Student: The target is the bacterial osmotically inducible protein OsmC: MRVTLNRVNTKVHFRAENEDGNTMDIDGSPAIGGENRGFRPMQALLASLAGCSVMDLVSIIEKQRMTLKDIQIQVDGQRADSTPSVFTAIHLHYILRGQLIPEKVERAVELAVKKYCSVGAMLEHSVTITYDYEIKED

The starting minibinder is: GIEGITEREVAAMSDEALKALYKRAKRENAALPKSEPAHYPLVRLAFVAQRELRRRGVKYGKEYH

The two are predicted to dock like this:
């Protein structure tokens, strides 16, 4: 697996490209020398964790014959006050809509986050990962 | 300890008290081994404080990359 980042301005705006030609913009805020043209690196890490877990969650829900109509994930990170300012904790809040059984959803989220998520497995030794969910009506 | 502070109590705090709570919860948790019983409660409290600060539109902490 390879990704390539190219600087696309004279500051810190980079564009990452994967082997399939998909792109992601990375930048900082003006306060840290950027132009707000993309995700901060640590925001991209949060998105990677949520994205990895949700792919497994969708698969588990489908295999259990539930119907998932919509899903949103809110991801919060706590960072150390030291340098480097690493994540010490990350919380995943899943918001689901569909024909869903709460007990099955609870187990599916647990499996997706704790068992199947490769990003979670890489982080779990240094980051406290917590999660919860809510099921909204149509 | 502070880990017993409820979401209702957090919602009643001033902006300055919330910033101090957020910083204190992270500091106290950093001083503990991850196996300590207070670890997860302190993680939760810091997230509760952070969510309330975000809901209020209050900036806290340094700008990071």
């Amino acid at each position: 697996m390879r990704v390539t980042l190219n600087r696309v301005n004279t500051k810190v705006h980079f564009r990452a490209e994967n082997e399939d030609g998909n792109t992601m913009d990375i930048d900082g805020s003006p306060a840290i020398g950027g132009e707000n043209r993309g995700f901060r690196p640590m925001q991209a890490l949060l998105a990677s964790l949520a994205g990895c877990s949700v792919m497994d969650l969708v698969s588990i829900i489908e295999k259990q014959r539930m119907t998932l109509k919509d899903i949103q994930i809110q991801v919060d990170g706590q960072r150390a006050d030291s340098t480097p300012s690493v994540f010490t904790a990350i919380h995943l809040h899943y918001i689901l809509r569909g024909q869903l059984i709460p007990e099955k959803v609870e187990r599916a989220v647990e499996l997706a986050v704790k068992k199947y998520c490769s990003v979670g497995a890489m982080l779990e030794h240094s980051v406290t990962i917590t999660y919860d969910y809510e099921i909204k009506e149509d | 300890g502070i880990e017993g502070i409820t979401e209702r109590e957090v919602a009643a705090m001033s902006d300055e008290a919330l910033k101090a709570l957020y910083k204190r919860a992270k500091r106290e948790n950093a001083a503990l081994p991850k196996s300590e019983p207070a670890h997860y409660p302190l993680v939760r409290l810091a997230f509760v404080a952070q969510r309330e600060l975000r809901r209020r539109g209050v900036k806290y902490g340094k700008e990071y990359h």

Every structure and change in binding here is a prediction, not a measurement.

The first variant is K26V+Y64D. Binder K26, in helix 2, hydrogen-bonds to target R79's backbone and forms a salt bridge with D81. Binder Y64, in the tail loop, rests against target R79 and S85. Should this pair be avoided?

Tutor: No, it boosts predicted binding and becomes the best design so far. V26 lies against target Q78, while D64 makes a salt bridge with target R79 and a backbone hydrogen bond to target R40. An acid plausibly suits these arginines, though either mutation could be responsible.

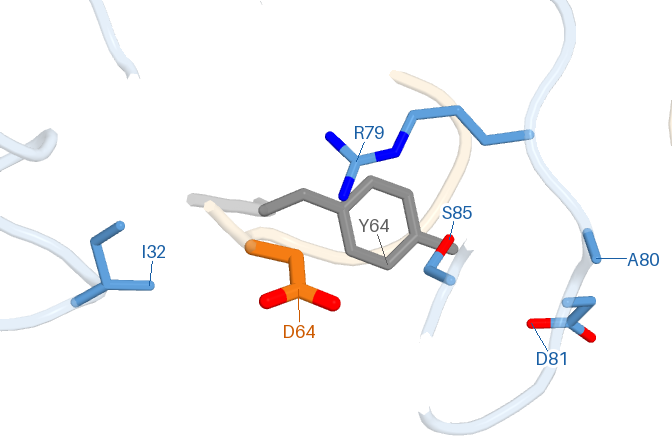
Y64D near target R79, D81 and S85, with the old side chain gray, the new one orange and target residues blue. Each close-up shows one of several predicted models, with close polar atoms joined by dashes; a bond that most other predictions lack is treated as absent in the text.

Student: In the tail, E63 hydrogen-bonds to target S29 and touches A31, while H65 touches target P41 and bonds backbone to backbone with M42. Give a verdict on E63D+H65D: tighter, looser or the same?

Tutor: Looser, by prediction. D63's backbone bonds to target R40, and D65 gains a salt bridge with target R79 as D64 loses its own. Contacts from binder A30 and K34 to target T88 and T128 also go, perhaps outweighing the gains.

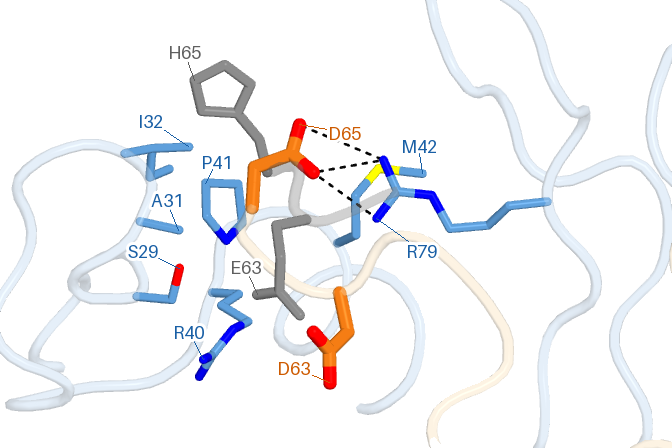
E63D+H65D near target S29, R40, M42 and R79.

Student: In helix 2, Y22 grazes target G77 through R79, and K23 has no stable contact. Q50, in helix 3, hydrogen-bonds to target G77's backbone. Would Y22S+K23Y+Q50H be worth keeping?

Tutor: No, predicted binding declines sharply, and the binder cannot be placed reliably. Histidine may fail to reproduce glutamine's bond to the target strand, but the three effects cannot be separated.

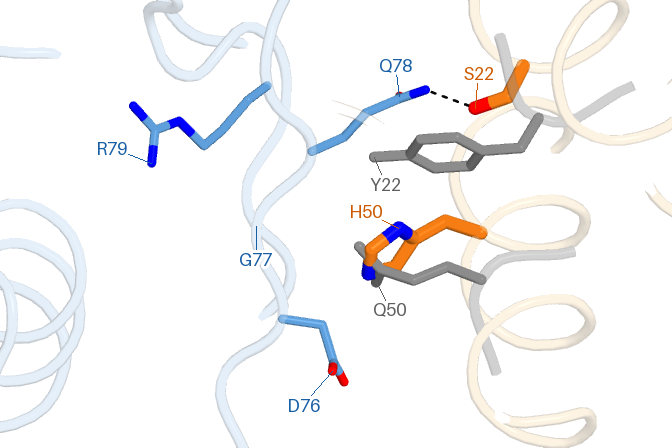
Y22S+Q50H beside target D76 through R79.

Student: Binder loop residue K34 hydrogen-bonds to target E124's backbone and leans on T128, while H65 meets target P41 and M42. Should K34N+H65Q be avoided?

Tutor: Yes, modelled binding drops steeply, leaving no trustworthy arrangement to inspect. Asparagine may be too short to reach where lysine does, though the tail mutation could also matter.

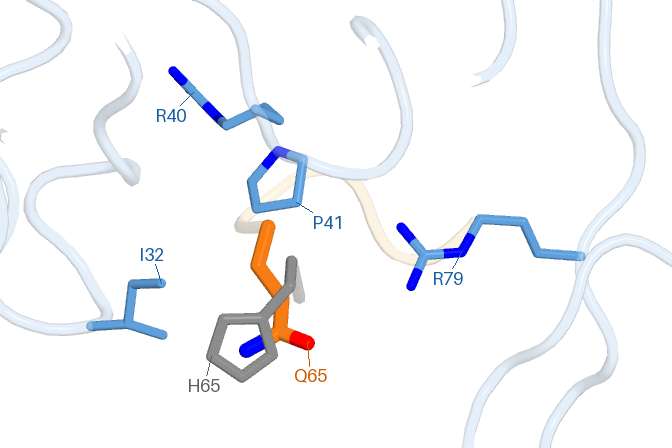
H65Q near target R40, P41 and R79.

Student: A30, in helix 2, touches target T88, and D64 engages target R40 and R79. What is the verdict on A30H+D64K?

Tutor: Looser in the prediction. H30 still touches target T88. K64 keeps the backbone bond to target R40 but turns to target D81 for a salt bridge and S85 for a hydrogen bond. Despite those contacts, a positive charge probably fits less well near two arginines.

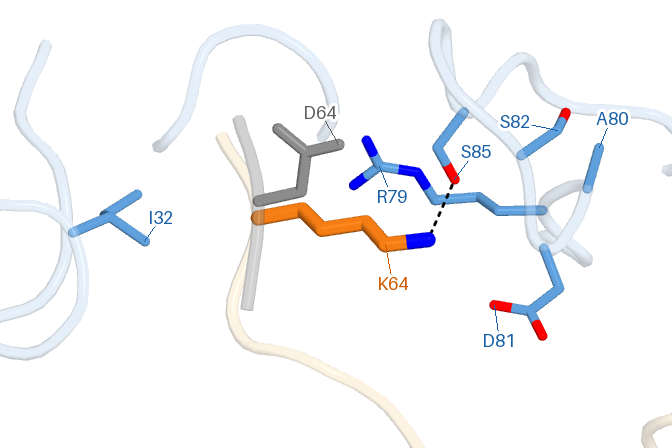
D64K near target R79, D81 and S85.

Student: F47, in helix 3, lies across two target strands, at D76 through Q78 and A89 through H91. E63 contacts target S29 and A31. If F47M+E63Y were adopted, would it help?

Tutor: No, expected binding is far weaker, with no dependable placement. Flexible methionine may be a poor substitute for a flat ring covering that broad patch, although E63Y could share the blame.

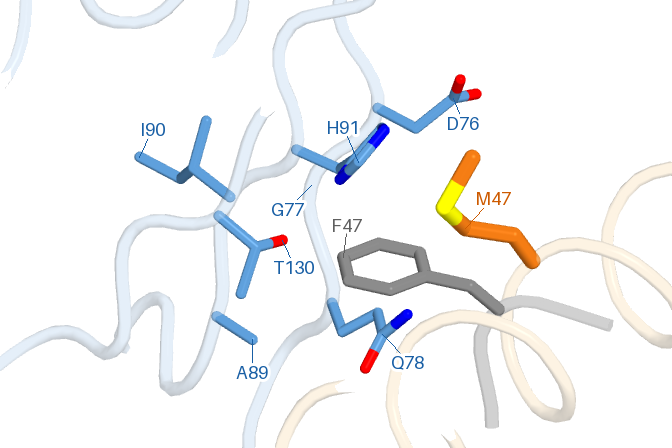
F47M beside target D76 through Q78 and A89 through H91.

Student: A30 touches target T88, A46 in helix 3 touches target Q78, and K62 in the tail hydrogen-bonds to target S82 and T83. Should A30D+A46G+K62R be avoided?

Tutor: Not necessarily; it is predicted to be neutral, and is not carried forward. D30 and R62 keep the same partners, while G46 only brushes target Q78. The largely preserved contacts probably explain why so little changes.

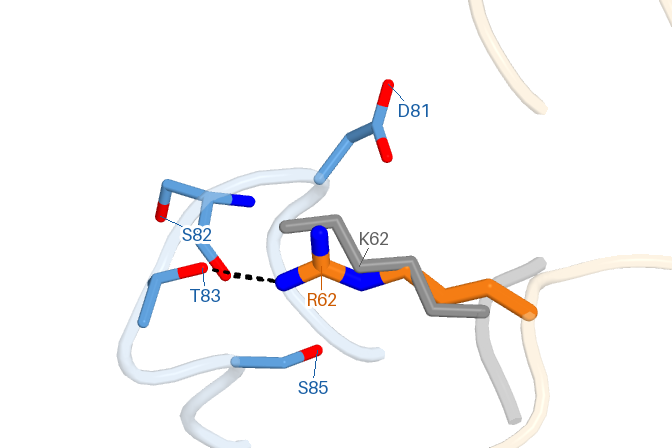
K62R near target D81, S82, T83 and S85.

Student: N29, in helix 2, hydrogen-bonds to target Q78, and Q50 to target G77's backbone. Is N29M+Q50R tighter, looser or the same?

Tutor: Much looser, as computed, and the binder's position becomes uncertain. Methionine gives up the amide's hydrogen bonding, and arginine adds length and charge. Since Q50 is again replaced in a large loss, I suspect that position, though neither variant isolates it.

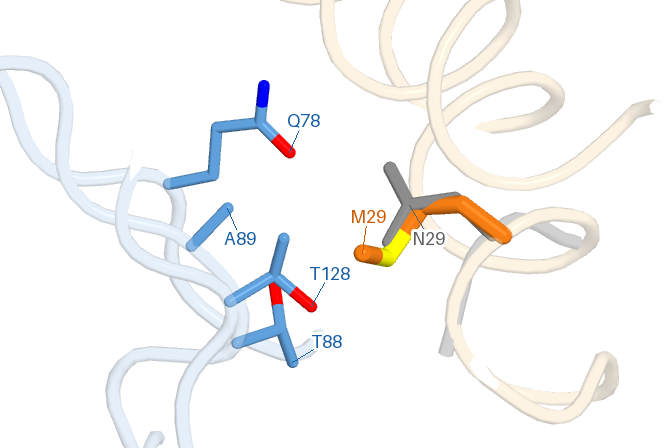
N29M near target Q78, T88 and A89.

Student: A46 sits against target Q78, and F47 spans the two target strands. Would A46S+F47N be worth adopting?

Tutor: No, predicted binding falls heavily, and no convincing complex emerges. Both side chains become polar, and small asparagine probably cannot replace the surface that phenylalanine buries.

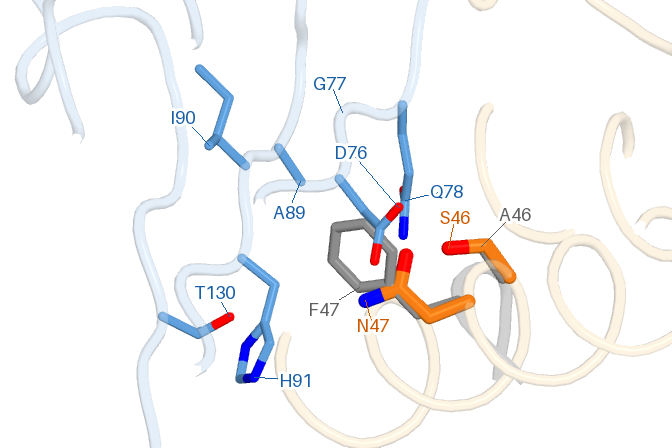
A46S+F47N laid onto the earlier design's pose, near target Q78, A89 and H91.

Student: L21, in helix 2, has no lasting target contact. N29 bonds to target Q78, and H65 meets target P41 and M42. Should L21F+N29S+H65D be avoided?

Tutor: No, modelled binding improves, and all three join the best design so far. F21 makes no steady contact, and binder S29 only skims target Q78. D65 keeps the backbone bond with target M42 and takes over the salt bridge to R79. The backbones of binder K62, E63 and D64 now bond to target R79, R40 and S29, respectively. This resettled tail may explain the gain, but H65D also appears in the weaker E63D+H65D, so it guarantees nothing alone.

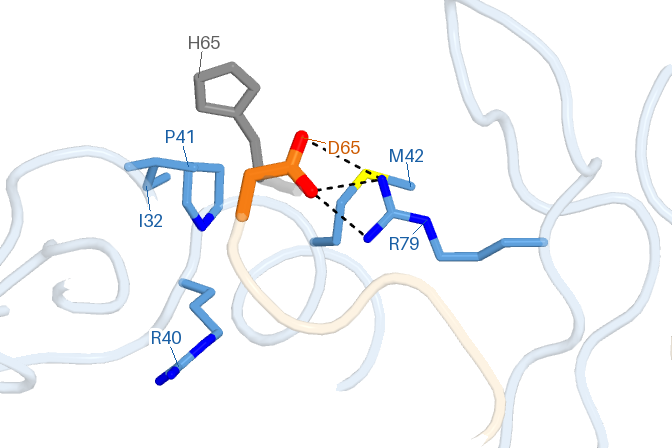
H65D near target P41, M42 and R79.

Student: V26 touches target Q78, while D64 now hydrogen-bonds to target S29 and nestles against I32. What is your verdict on V26R+D64Y?

Tutor: Looser, the prediction says. R26 adds a bond to target R79's backbone and a salt bridge with D81, but Y64 trades target S29 and I32 for a backbone bond to R40. This roughly reverses the first variant, suggesting again that valine and aspartate suit these sites better than a long base and a ring.

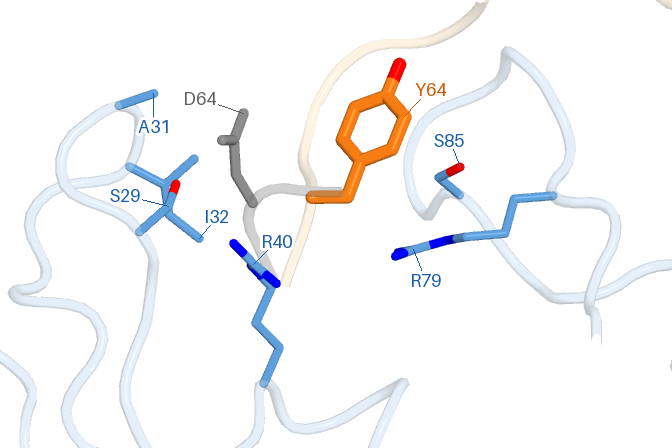
D64Y near target S29, I32 and R40.

Student: Binder S29 skims target Q78, and D65 holds target M42 and R79. Would S29L+D65W be worth keeping?

Tutor: No, computed binding declines greatly. L29 still hardly reaches target Q78, W65 has no stable partner, and binder V26, A30 and H39 lose packing contacts. Replacing the terminal acid with a bulky ring may release an anchor, though leucine could also disturb the fit.

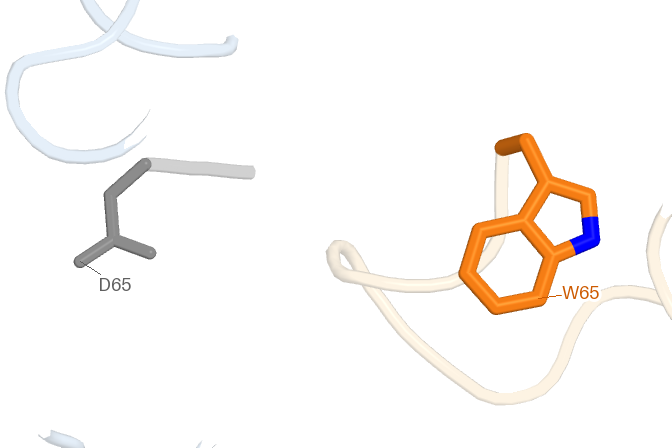
D65W, with the old binder laid onto the new pose.

Student: V43, in helix 3, touches target A89 and bonds through its backbone to target Q78. K62 contacts target R79, and D65 holds target M42 and R79. Should V43F+K62Y+D65A be avoided?

Tutor: Yes, expected binding drops a long way. F43 adds contact with target T128, and Y62 with target S85. A65 makes a backbone bond to target R79, but the salt bridge and the bond to target M42 are gone. Losing the acid may be costly, or the new rings may fit awkwardly.

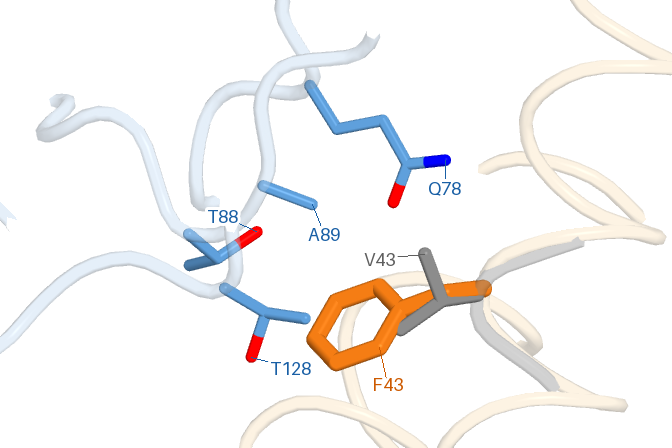
V43F near target Q78, A89 and T128.

Student: K23 lightly brushes target D81, and V26 rests on target Q78. Tighter, looser or the same for K23R+V26I?

Tutor: About the same by prediction, so the best design so far stands. R23 and I26 repeat those contacts, as seems reasonable for mutations that preserve positive charge and branched hydrophobic character.

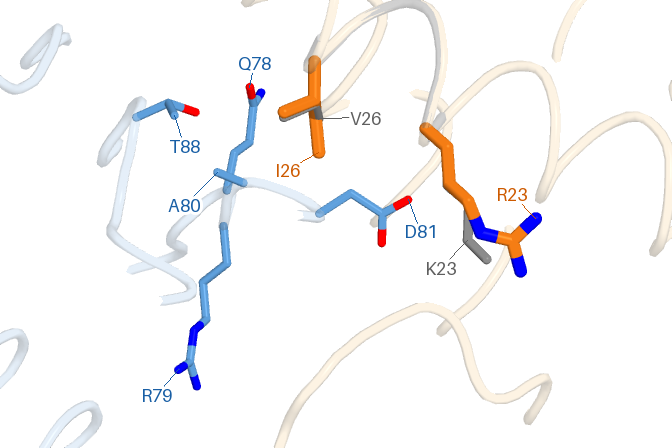
K23R+V26I near target Q78 and D81.

Student: K34 bonds to the backbones of target E124 and V127, F47 covers the target strands, and Q50 bonds to target G77. If K34Y+F47T+Q50Y were adopted, would it help?

Tutor: No, modelled binding is far poorer, with no reliable docking. Threonine probably covers too little surface, and the tyrosines may miss the backbone bonds. Each position has figured in another large loss, always alongside other mutations.

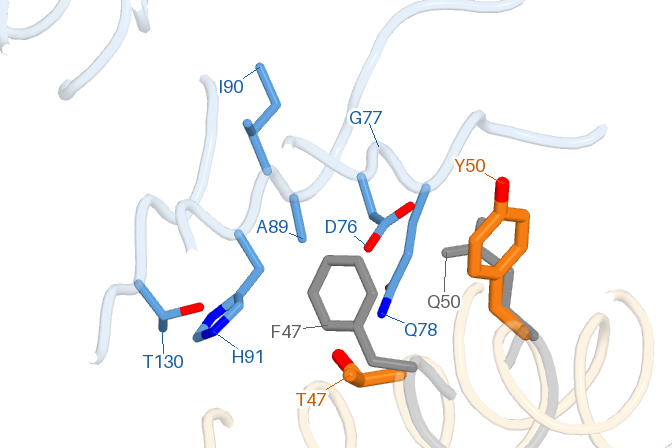
F47T+Q50Y laid onto the earlier design's pose, near target G77, A89 and H91.

Student: V26 and A46 both lie against target Q78. Should V26I+A46M be avoided?

Tutor: Yes, predicted binding drops sharply. Both new residues still touch target Q78, and binder Y22 gains a hydrogen bond to it, but binder V43 loses its own, and A30 and H39 lose packing on the target. Because V26I is tolerated alongside K23R, crowding by methionine is the likelier cause.

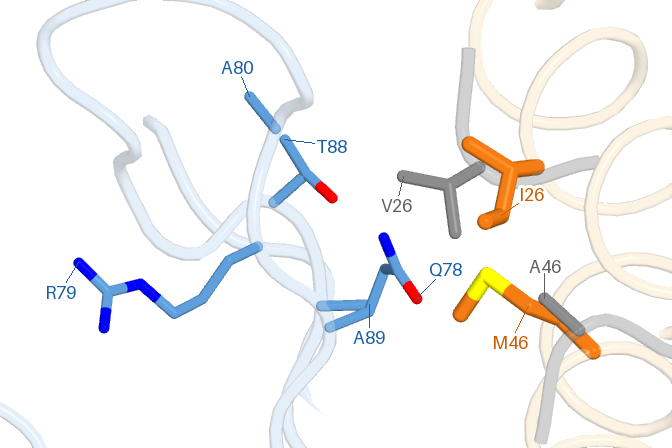
V26I+A46M near target Q78, T88 and A89.

Student: Y22 grazes target G77 through R79, and R54, in helix 3, forms a salt bridge with target D76. What is the verdict on Y22D+R54H?

Tutor: Looser, as modelled. Neither new residue keeps a steady contact, and Q50 loses its bond to target G77. Histidine, shorter and mostly uncharged, is probably a poor partner for target D76, and removing the tyrosine may add to the loss.

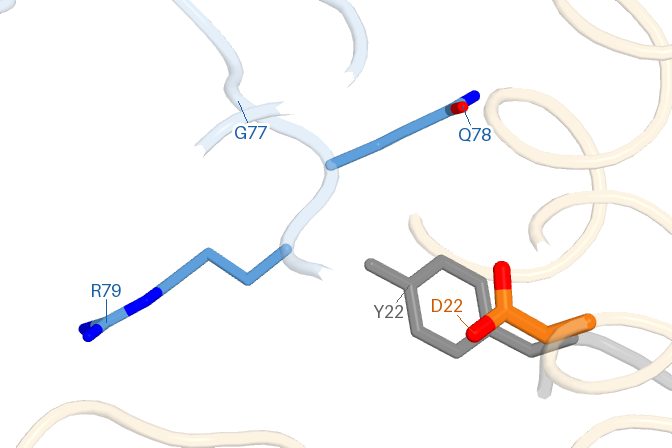
Y22D near target G77, Q78 and R79.

Student: Y40, in helix 3, rests on target T128 and T130, and E63's backbone bonds to target R40. Would Y40Q+E63W be worth keeping?

Tutor: No, computed binding declines severely. Q40 scarcely reaches the threonines, W63 has no stable contact, and K62 and D64 lose their bonds to target R79 and S29. The pair seems to weaken both helix packing and the tail's hold.

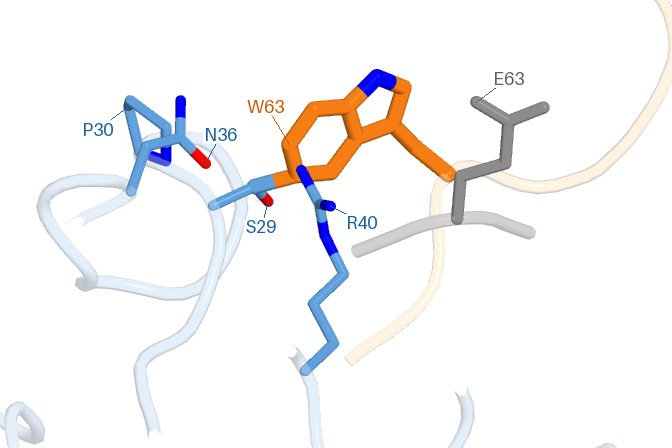
E63W near target S29, P30, N36 and R40.

Student: A46 touches target Q78, while G61, in the tail loop, has no settled contact. Should A46G+G61Q be avoided?

Tutor: No, it boosts predicted binding, and both mutations are kept. G46 only brushes target Q78, but Q61 hydrogen-bonds to the backbones of target G77 and R79 and lies against the latter. Y22 now packs against target Q78, and K23 forms a salt bridge with target D81. Since A46G also appears in a neutral variant, the new amide is the likelier contributor, though it is never tried alone.

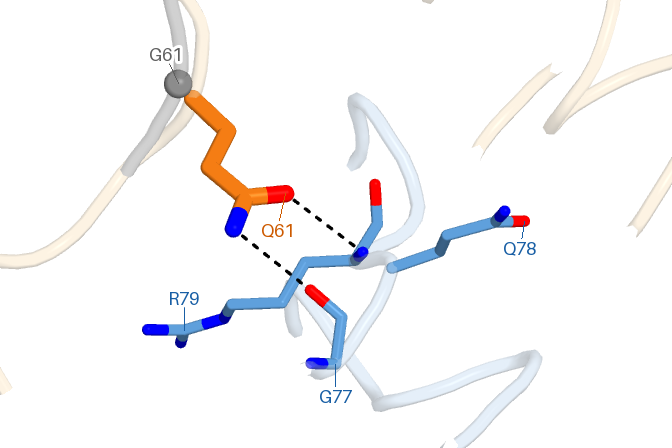
G61Q near target G77, Q78 and R79.

Student: Which design is best overall?

Tutor: The one carrying L21F+K26V+N29S+A46G+G61Q+Y64D+H65D. It is predicted to bind far better than the start, with a confidently modelled interface: GIEGITEREVAAMSDEALKAFYKRAVRESAALPKSEPAHYPLVRLGFVAQRELRRRGVKYQKEDD

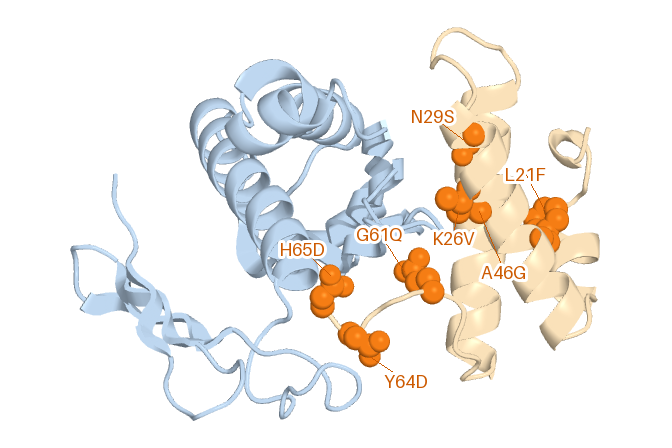
The whole final complex, with the target pale blue, the binder pale orange and side chains that differ from the start as orange spheres.

Student: What does this target want from a binder?

Tutor: The predictions favor the following features, with the caution that mutations always come in groups. Helix 3 does best with aromatic F47 across the target strands, aromatic Y40 on target T128 and T130, and compact V43 on target A89. Beside them, Q50 offers an amide to target G77's backbone and R54 a positive charge to target D76. In the preceding loop, long K34 reaches the backbones of target E124 and V127.

Around target Q78, the predictions favor a branched hydrophobic residue at binder position 26 and alanine or glycine at 46. In the tail, they favor glutamine at 61, acids at 64 and 65, and backbone bonds to target R79, R40, S29 and M42.

They argue against replacing binder K34, F47 or Q50, adding bulk at 46, placing a positive charge at 64, or putting large aromatic rings at 63 through 65.